Designing a nanobody against a YlmC/YmxH family sporulation protein

An isoleucine in a loop marked out this site, offering a hydrophobic side chain on a surface rich in charges. It belongs to our target, a YlmC/YmxH family sporulation protein from Alkalibaculum, and the binder was a 112-residue nanobody. Nobody measured binding here: every structure and outcome came from computational prediction.

Target sequence: MRFGELRDREIINIETGEKLGTFGNCELDIDISTGQIISIIVIEGAGSFFSFLGKQEESKTVIPWENIKKIGKDTIMVCI

Starting nanobody: EVQLVESGGGLVQAGGSLRLSCVASGIFSNLNFAAWYRQPPGNERDWVATIYKGDSVDADSVKGRFTVSRDNAKNTLYLQMNSLEPEDTATYYCWDKNRKIWGQGTLVTVSS

Here is the predicted structure of the unmutated complex.
């Protein structure tokens, strides 16, 4: 599976029902010594009105790779 | 106003099967993002399975035995429960994750 195939999948927290964003708008934390993905980093506030003004710190939600319960056709279901 | 009504519960022998239904009604009623929970007697409500769009995930305690599905034409969420065990005895609830509403529950009793 290529990374770009996951771009449009929506990340949801099955514990809270919260929709966290899309995979294509996230960063990855990668261990360069092994090539393993450590976590998905969801960045909130990027592209917002306040981000435009430069007045808001970006909020980061870190989702450890082990907290992914399922990568489906339309979604990435996590438990955090 | 959206209402959720569960049905299909009852008494069943261990090893048996049941199919639960949850019907959503009301304006803009759909179960695109929904879950099944269960509350065993005297215990807290436990997560069973979640469905969102075309994807679903199950709790480890029911893996391989329960299947969640949805019929969008009928606004109905299903839980197919196979190989039932006495530990599955509980009131089963439908939860609409978008609207954050619960159904009234349907009782499942599994006898040994």
């Amino acid at each position: 599976m290529r990374f770009g195939e996951l771009r449009d999948r929506e990340i949801i927290n099955i514990e809270t029902g919260e929709k966290l964003g899309t995979f294509g708008n996230c960063e990855l934390d990668i261990d360069i010594s092994t090539g393993q993905i450590i976590s998905i980093i969801v960045i909130e506030g990027a592209g917002s009105f306040f981000s435009f003004l430069g007045k808001q710190e970006e909020s980061k939600t870190v989702i450890p790779w082990e907290n992914i319960k399922k990568i489906g056709k339309d979604t990435i279901m996590v438990c955090i | 106003e959206v209402q959720l009504v569960e049905s299909g519960g009852g008494l069943v022998q261990a090893g048996g099967s049941l199919r639960l239904s949850c019907v959503a009604s009301g304006i803009f009623s759909n179960l695109n993002f929904a879950a099944w929970y269960r509350q065993p007697p005297g215990n807290e409500r436990d997560w069973v399975a979640t469905i969102y769009k075309g994807d679903s995930v199950d709790a480890d305690s029911v893996k391989g035995r329960f299947t969640v599905s949805r019929d969008n034409a009928k606004n109905t969420l299903y839980l197919q429960m196979n190989s039932l065990e006495p530990e599955d005895t509980a009131t089963y609830y439908c939860w609409d994750k978008n609207r954050k509403i619960w159904g009234q529950g349907t009782l499942v009793t599994v006898s040994s």

Residues are numbered sequentially along each chain, not by an antibody scheme. That isoleucine, the target's I14, began against the binder's W47, T50 and V57. The binder's CDR2 also reached the target's E10 and its G72–T75 turn. Each design changed the incumbent, the best binder up to that point, and was compared with it.

1. Y52L/K97G was level with the start by the score. In CDR2, tyrosine had hydrogen-bonded to the target's E10 and rested against its I12, K19 and T75; leucine kept I12 and T75 and added M77. In CDR3, glycine gave up the lysine's hydrogen bond to the target's I14 backbone. New hydrophobic contact may have offset the polar losses, but neither change was kept.

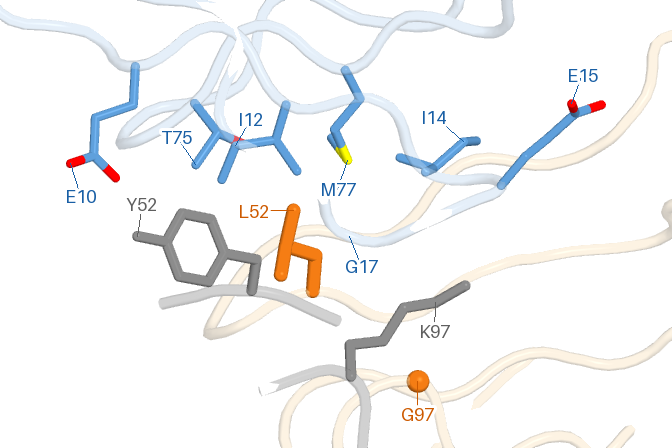
Y52L/K97G near target residues E10, I12, I14, T75 and M77, with old side chains gray, new ones orange and the target's residues blue. Here and below, any dashes link polar atoms that lie close in one sampled model; the text goes by what most predictions agree on, which may be fewer bonds.

2. F33L was computed to be favorable and became the incumbent. In CDR1, phenylalanine had lain against the target's I12 and G17, whereas leucine touched only G17 in this model. No contact was gained, so the contacts did not explain the result. Possibly the smaller side chain fitted this patch more easily.

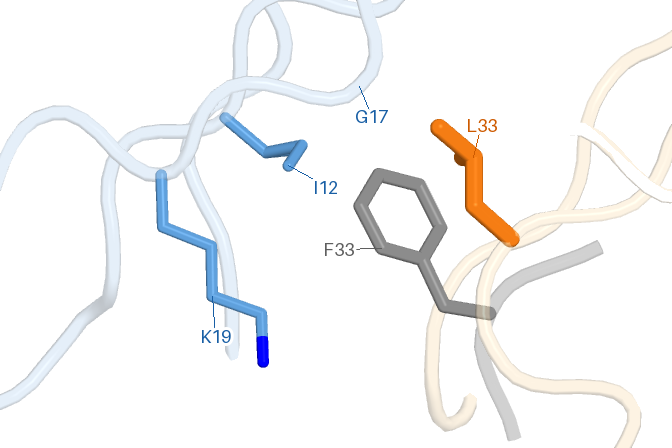
F33L beside the target's I12, G17 and K19.

3. T50M/K53E was far inferior by the score and was discarded. These CDR2 changes left no reliable binding pose to inspect. Threonine had sat against the target's I14, and lysine had formed a salt bridge with its E10. Methionine may have crowded the first contact, and glutamate may have been repelled at the second, but the two effects could not be separated.

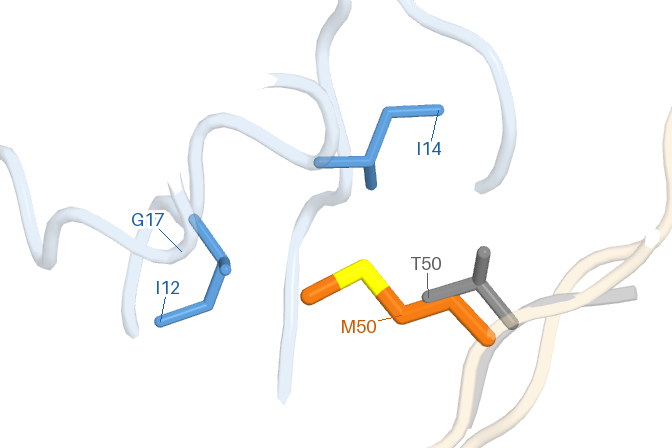
T50M with the target's I12, I14 and G17.

4. K97M was expected to help, and it was carried forward with L33. The CDR3 lysine had been donating a hydrogen bond to the target's E15 backbone; methionine instead lay along E15, T16 and G17. The binder's Y37 and T50 also gained hydrogen bonds to the backbone of target E15 and I14, respectively. A flexible, uncharged side chain probably let this loop settle against the nanobody.

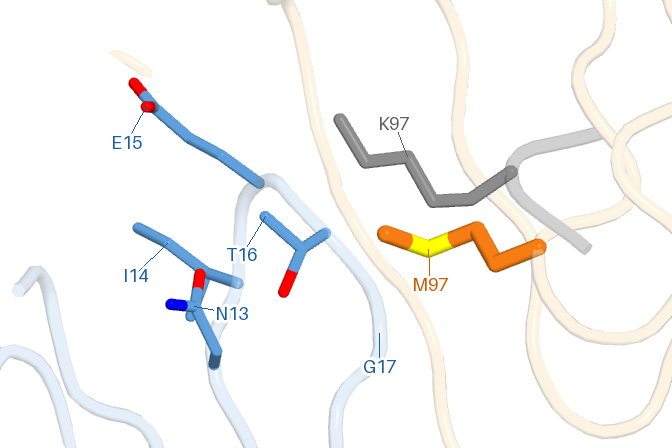
K97M alongside the target's loop from I14 to G17.

5. T50P/G54S was computed to be neutral, so the incumbent stayed. Proline still touched the target's I14 but, lacking a hydroxyl, lost the hydrogen bond to its backbone. Serine gained one to the target's D74, which glycine had only grazed. The two CDR2 changes may have cancelled out.

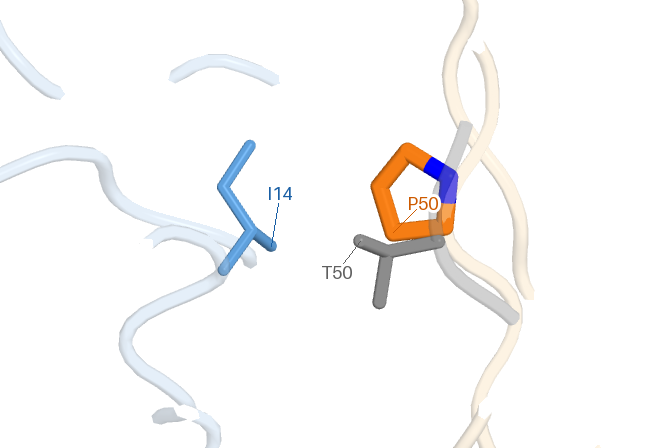
T50P next to the target's I14.

6. D55L/S56R was expected to hurt badly and was dropped. The CDR2 aspartate had hydrogen-bonded to the backbone of the target's K73, D74 and T75, and to the T75 side chain. Leucine touched the target's K70, G72 and M77 but could make none of those bonds. Arginine preserved serine's backbone hydrogen bond to target K70. The lost polar network was the likelier cause, although arginine beside a lysine-rich stretch may have contributed.

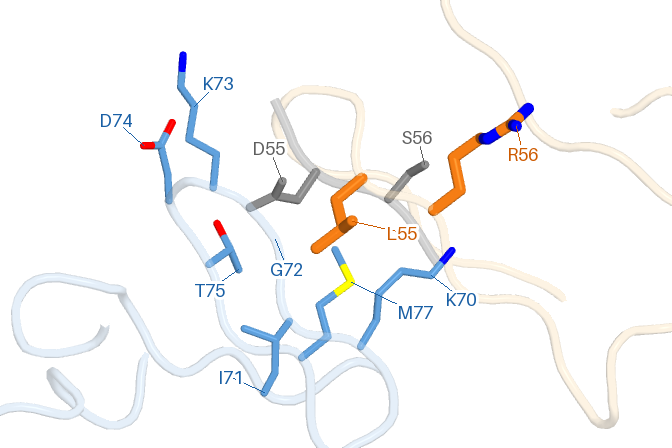
D55L/S56R against the target's K70–T75 stretch and M77.

7. With K53R, the score was essentially unchanged, and lysine stayed. Arginine maintained both the salt bridge to the target's E10 and the contact with its D74, while the binder's G54 added a backbone hydrogen bond to D74. Either positive side chain seemed to suit this acidic spot.

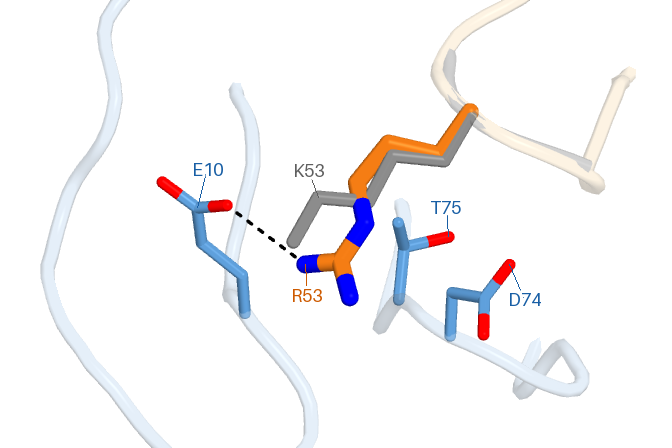
K53R near the target's E10, D74 and T75.

8. V57Q/N98E was expected neither to help nor to hurt, and was not adopted. In CDR2, valine had touched the target's I14, K70 and M77, while glutamine reached only K69. In CDR3, glutamate turned asparagine's glancing contact with target K19 into a salt bridge. That charge pair may have compensated for the lost hydrophobic packing.

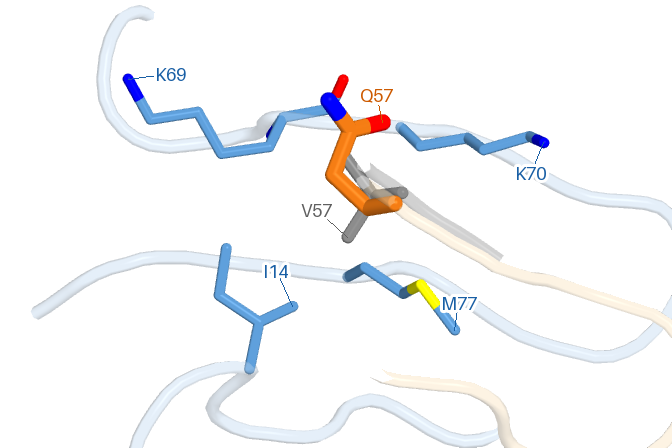
V57Q among the target's I14, K69, K70 and M77.

9. D55Q was computed to be unfavorable, and aspartate was retained. Glutamine kept hydrogen bonds to the target's K73 backbone and to T75, but lost those to the D74 and T75 backbone, along with packing against D74, T75 and M77. Removing the negative charge near target D74 did not make up for this. A short carboxylate can accept several backbone hydrogen bonds at once, which probably mattered more in this turn.

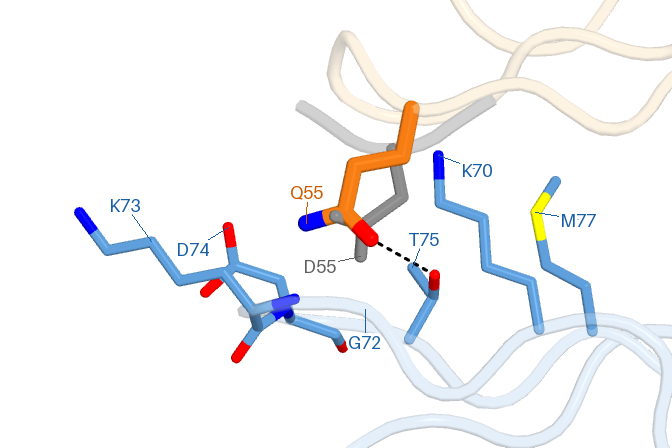
D55Q at the target's G72–T75 turn, with K70 and M77.

10. For L33A/D55S, the computed effect was strongly unfavorable, and the incumbent stood. No trustworthy pose emerged. In the incumbent, L33 touched the target's I12 and G17, while D55 held the target's turn. Shortening both side chains may have loosened two parts of the interface together, but this design could not apportion the loss.

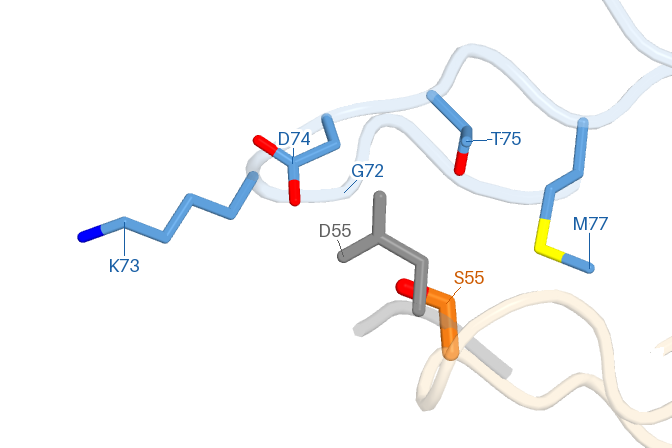
D55S with the target's G72, K73, D74, T75 and M77.

11. K100R tied with the incumbent by the score and was set aside. Like lysine, arginine reached from CDR3 to hydrogen-bond with the target's T16 backbone. The framework residue W47 gained a bond to the target's I14 backbone, with no evident benefit. Either donor apparently served at position 100.

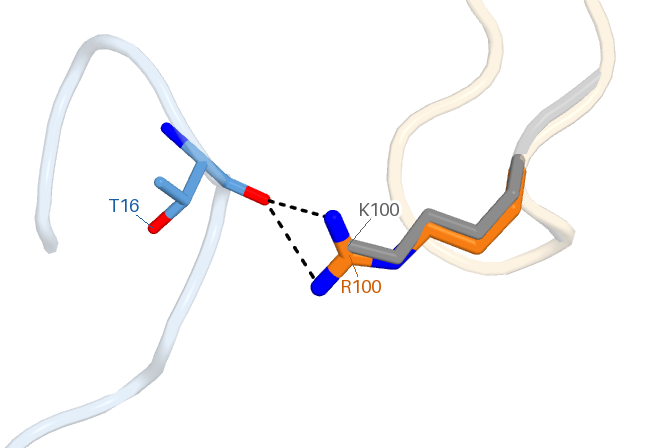
K100R beside the target's T16.

12. V57I/D58E was superior by the score, and both CDR2 changes entered the incumbent. Isoleucine kept valine's contacts with the target's I14 and M77 and exchanged K70 for K69. Neither acidic residue at 58 made a lasting contact. The binder's W47 and G54 gained hydrogen bonds, but these had also appeared in the neutral design 8. A fuller hydrophobic fit at 57 was a plausible reason, though that change was not tested alone.

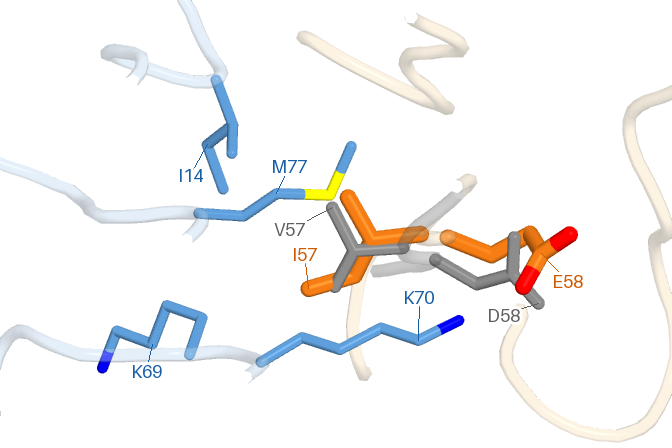
V57I/D58E with the target's I14, K69, K70 and M77.

13. L33A, this time by itself, was expected to hurt and was rejected. Alanine lost leucine's contacts with the target's I12 and G17. The binder's Y52 also let go of target E10, and W47 lost its hydrogen bond to the target's I14 backbone. Leucine therefore seemed to support its neighbors as well as cover its own patch, being large enough for that without phenylalanine's bulk.

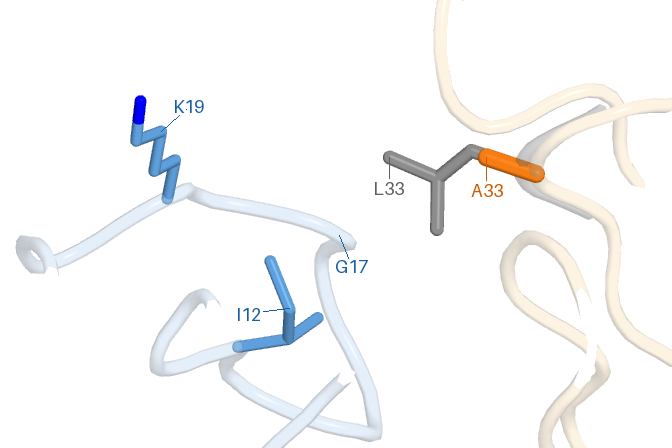
L33A near the target's I12, G17 and K19.

14. G54Q made no appreciable difference to the score, so glycine remained. Glutamine kept the CDR2 backbone hydrogen bond to the target's D74 and added a further bond and packing there, while the binder's D55 lost its packing against that residue. The position had room for a side chain, but extra contact at this probably exposed edge earned little.

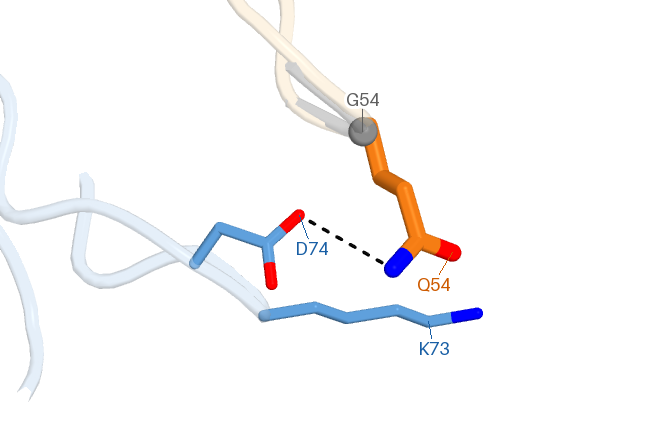
G54Q beside the target's K73 and D74.

15. N30R had a computed effect close to nil and was not retained. Neither asparagine nor arginine at this CDR1 position held a contact with the target, so the added charge presumably had no partner.

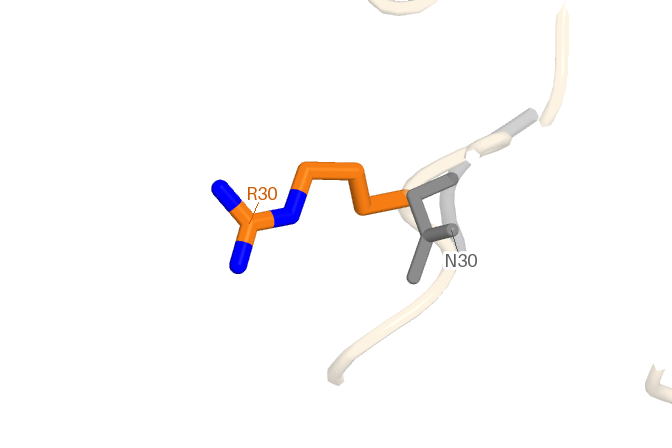
N30R, with no target residue near enough to be drawn.

16. L33A/G54Q was inferior by the score, leaving the incumbent in place. Glutamine again made its extra contacts with the target's D74. Alanine again lost the target's I12 and G17, and the binder's Y52 released target E10. Given designs 13 and 14, the loss most likely came from alanine, and glutamine did not rescue it.

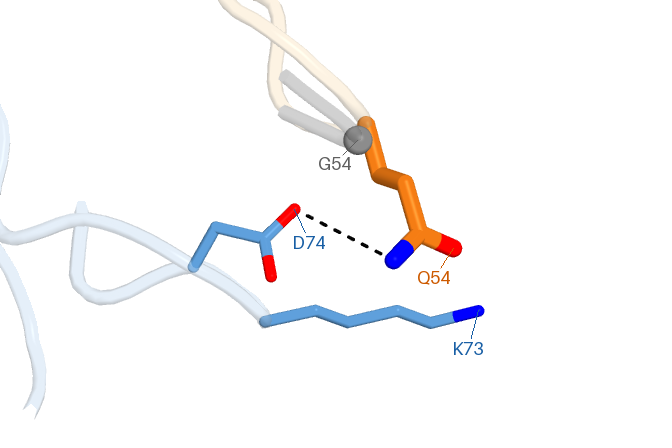
G54Q with the target's K73 and D74.

The overall best was design 12, carrying F33L/V57I/D58E/K97M. It was far superior to the start by the score, although its predicted interface was only moderately confident.

Final nanobody: EVQLVESGGGLVQAGGSLRLSCVASGIFSNLNLAAWYRQPPGNERDWVATIYKGDSIEADSVKGRFTVSRDNAKNTLYLQMNSLEPEDTATYYCWDMNRKIWGQGTLVTVSS

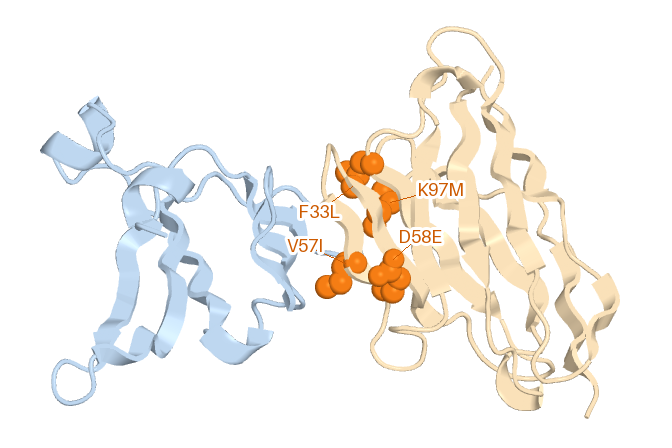
The whole final complex, with the target pale blue, the binder pale orange and side chains that differ from the start as orange spheres.

So what did this target want? The predictions favored moderate-sized hydrophobic side chains along its I12–G17 stretch: leucine at binder position 33 over I12 and G17, and methionine at 97 along the loop. The binder's W47, T50 and I57 surrounded the target's I14, with I57 supported only as a pair with E58. On the polar side, the models favored aspartate at 55 for the target's K73–T75 backbone, and accepted lysine or arginine at 53 facing target E10 and at 100 facing the T16 backbone.

The predictions argued against shrinking binder residue 33 to alanine or replacing D55, and against combining a larger residue at 50 with an acid at 53. Adding side-chain contacts at 54 or charge at 30 brought no computed gain.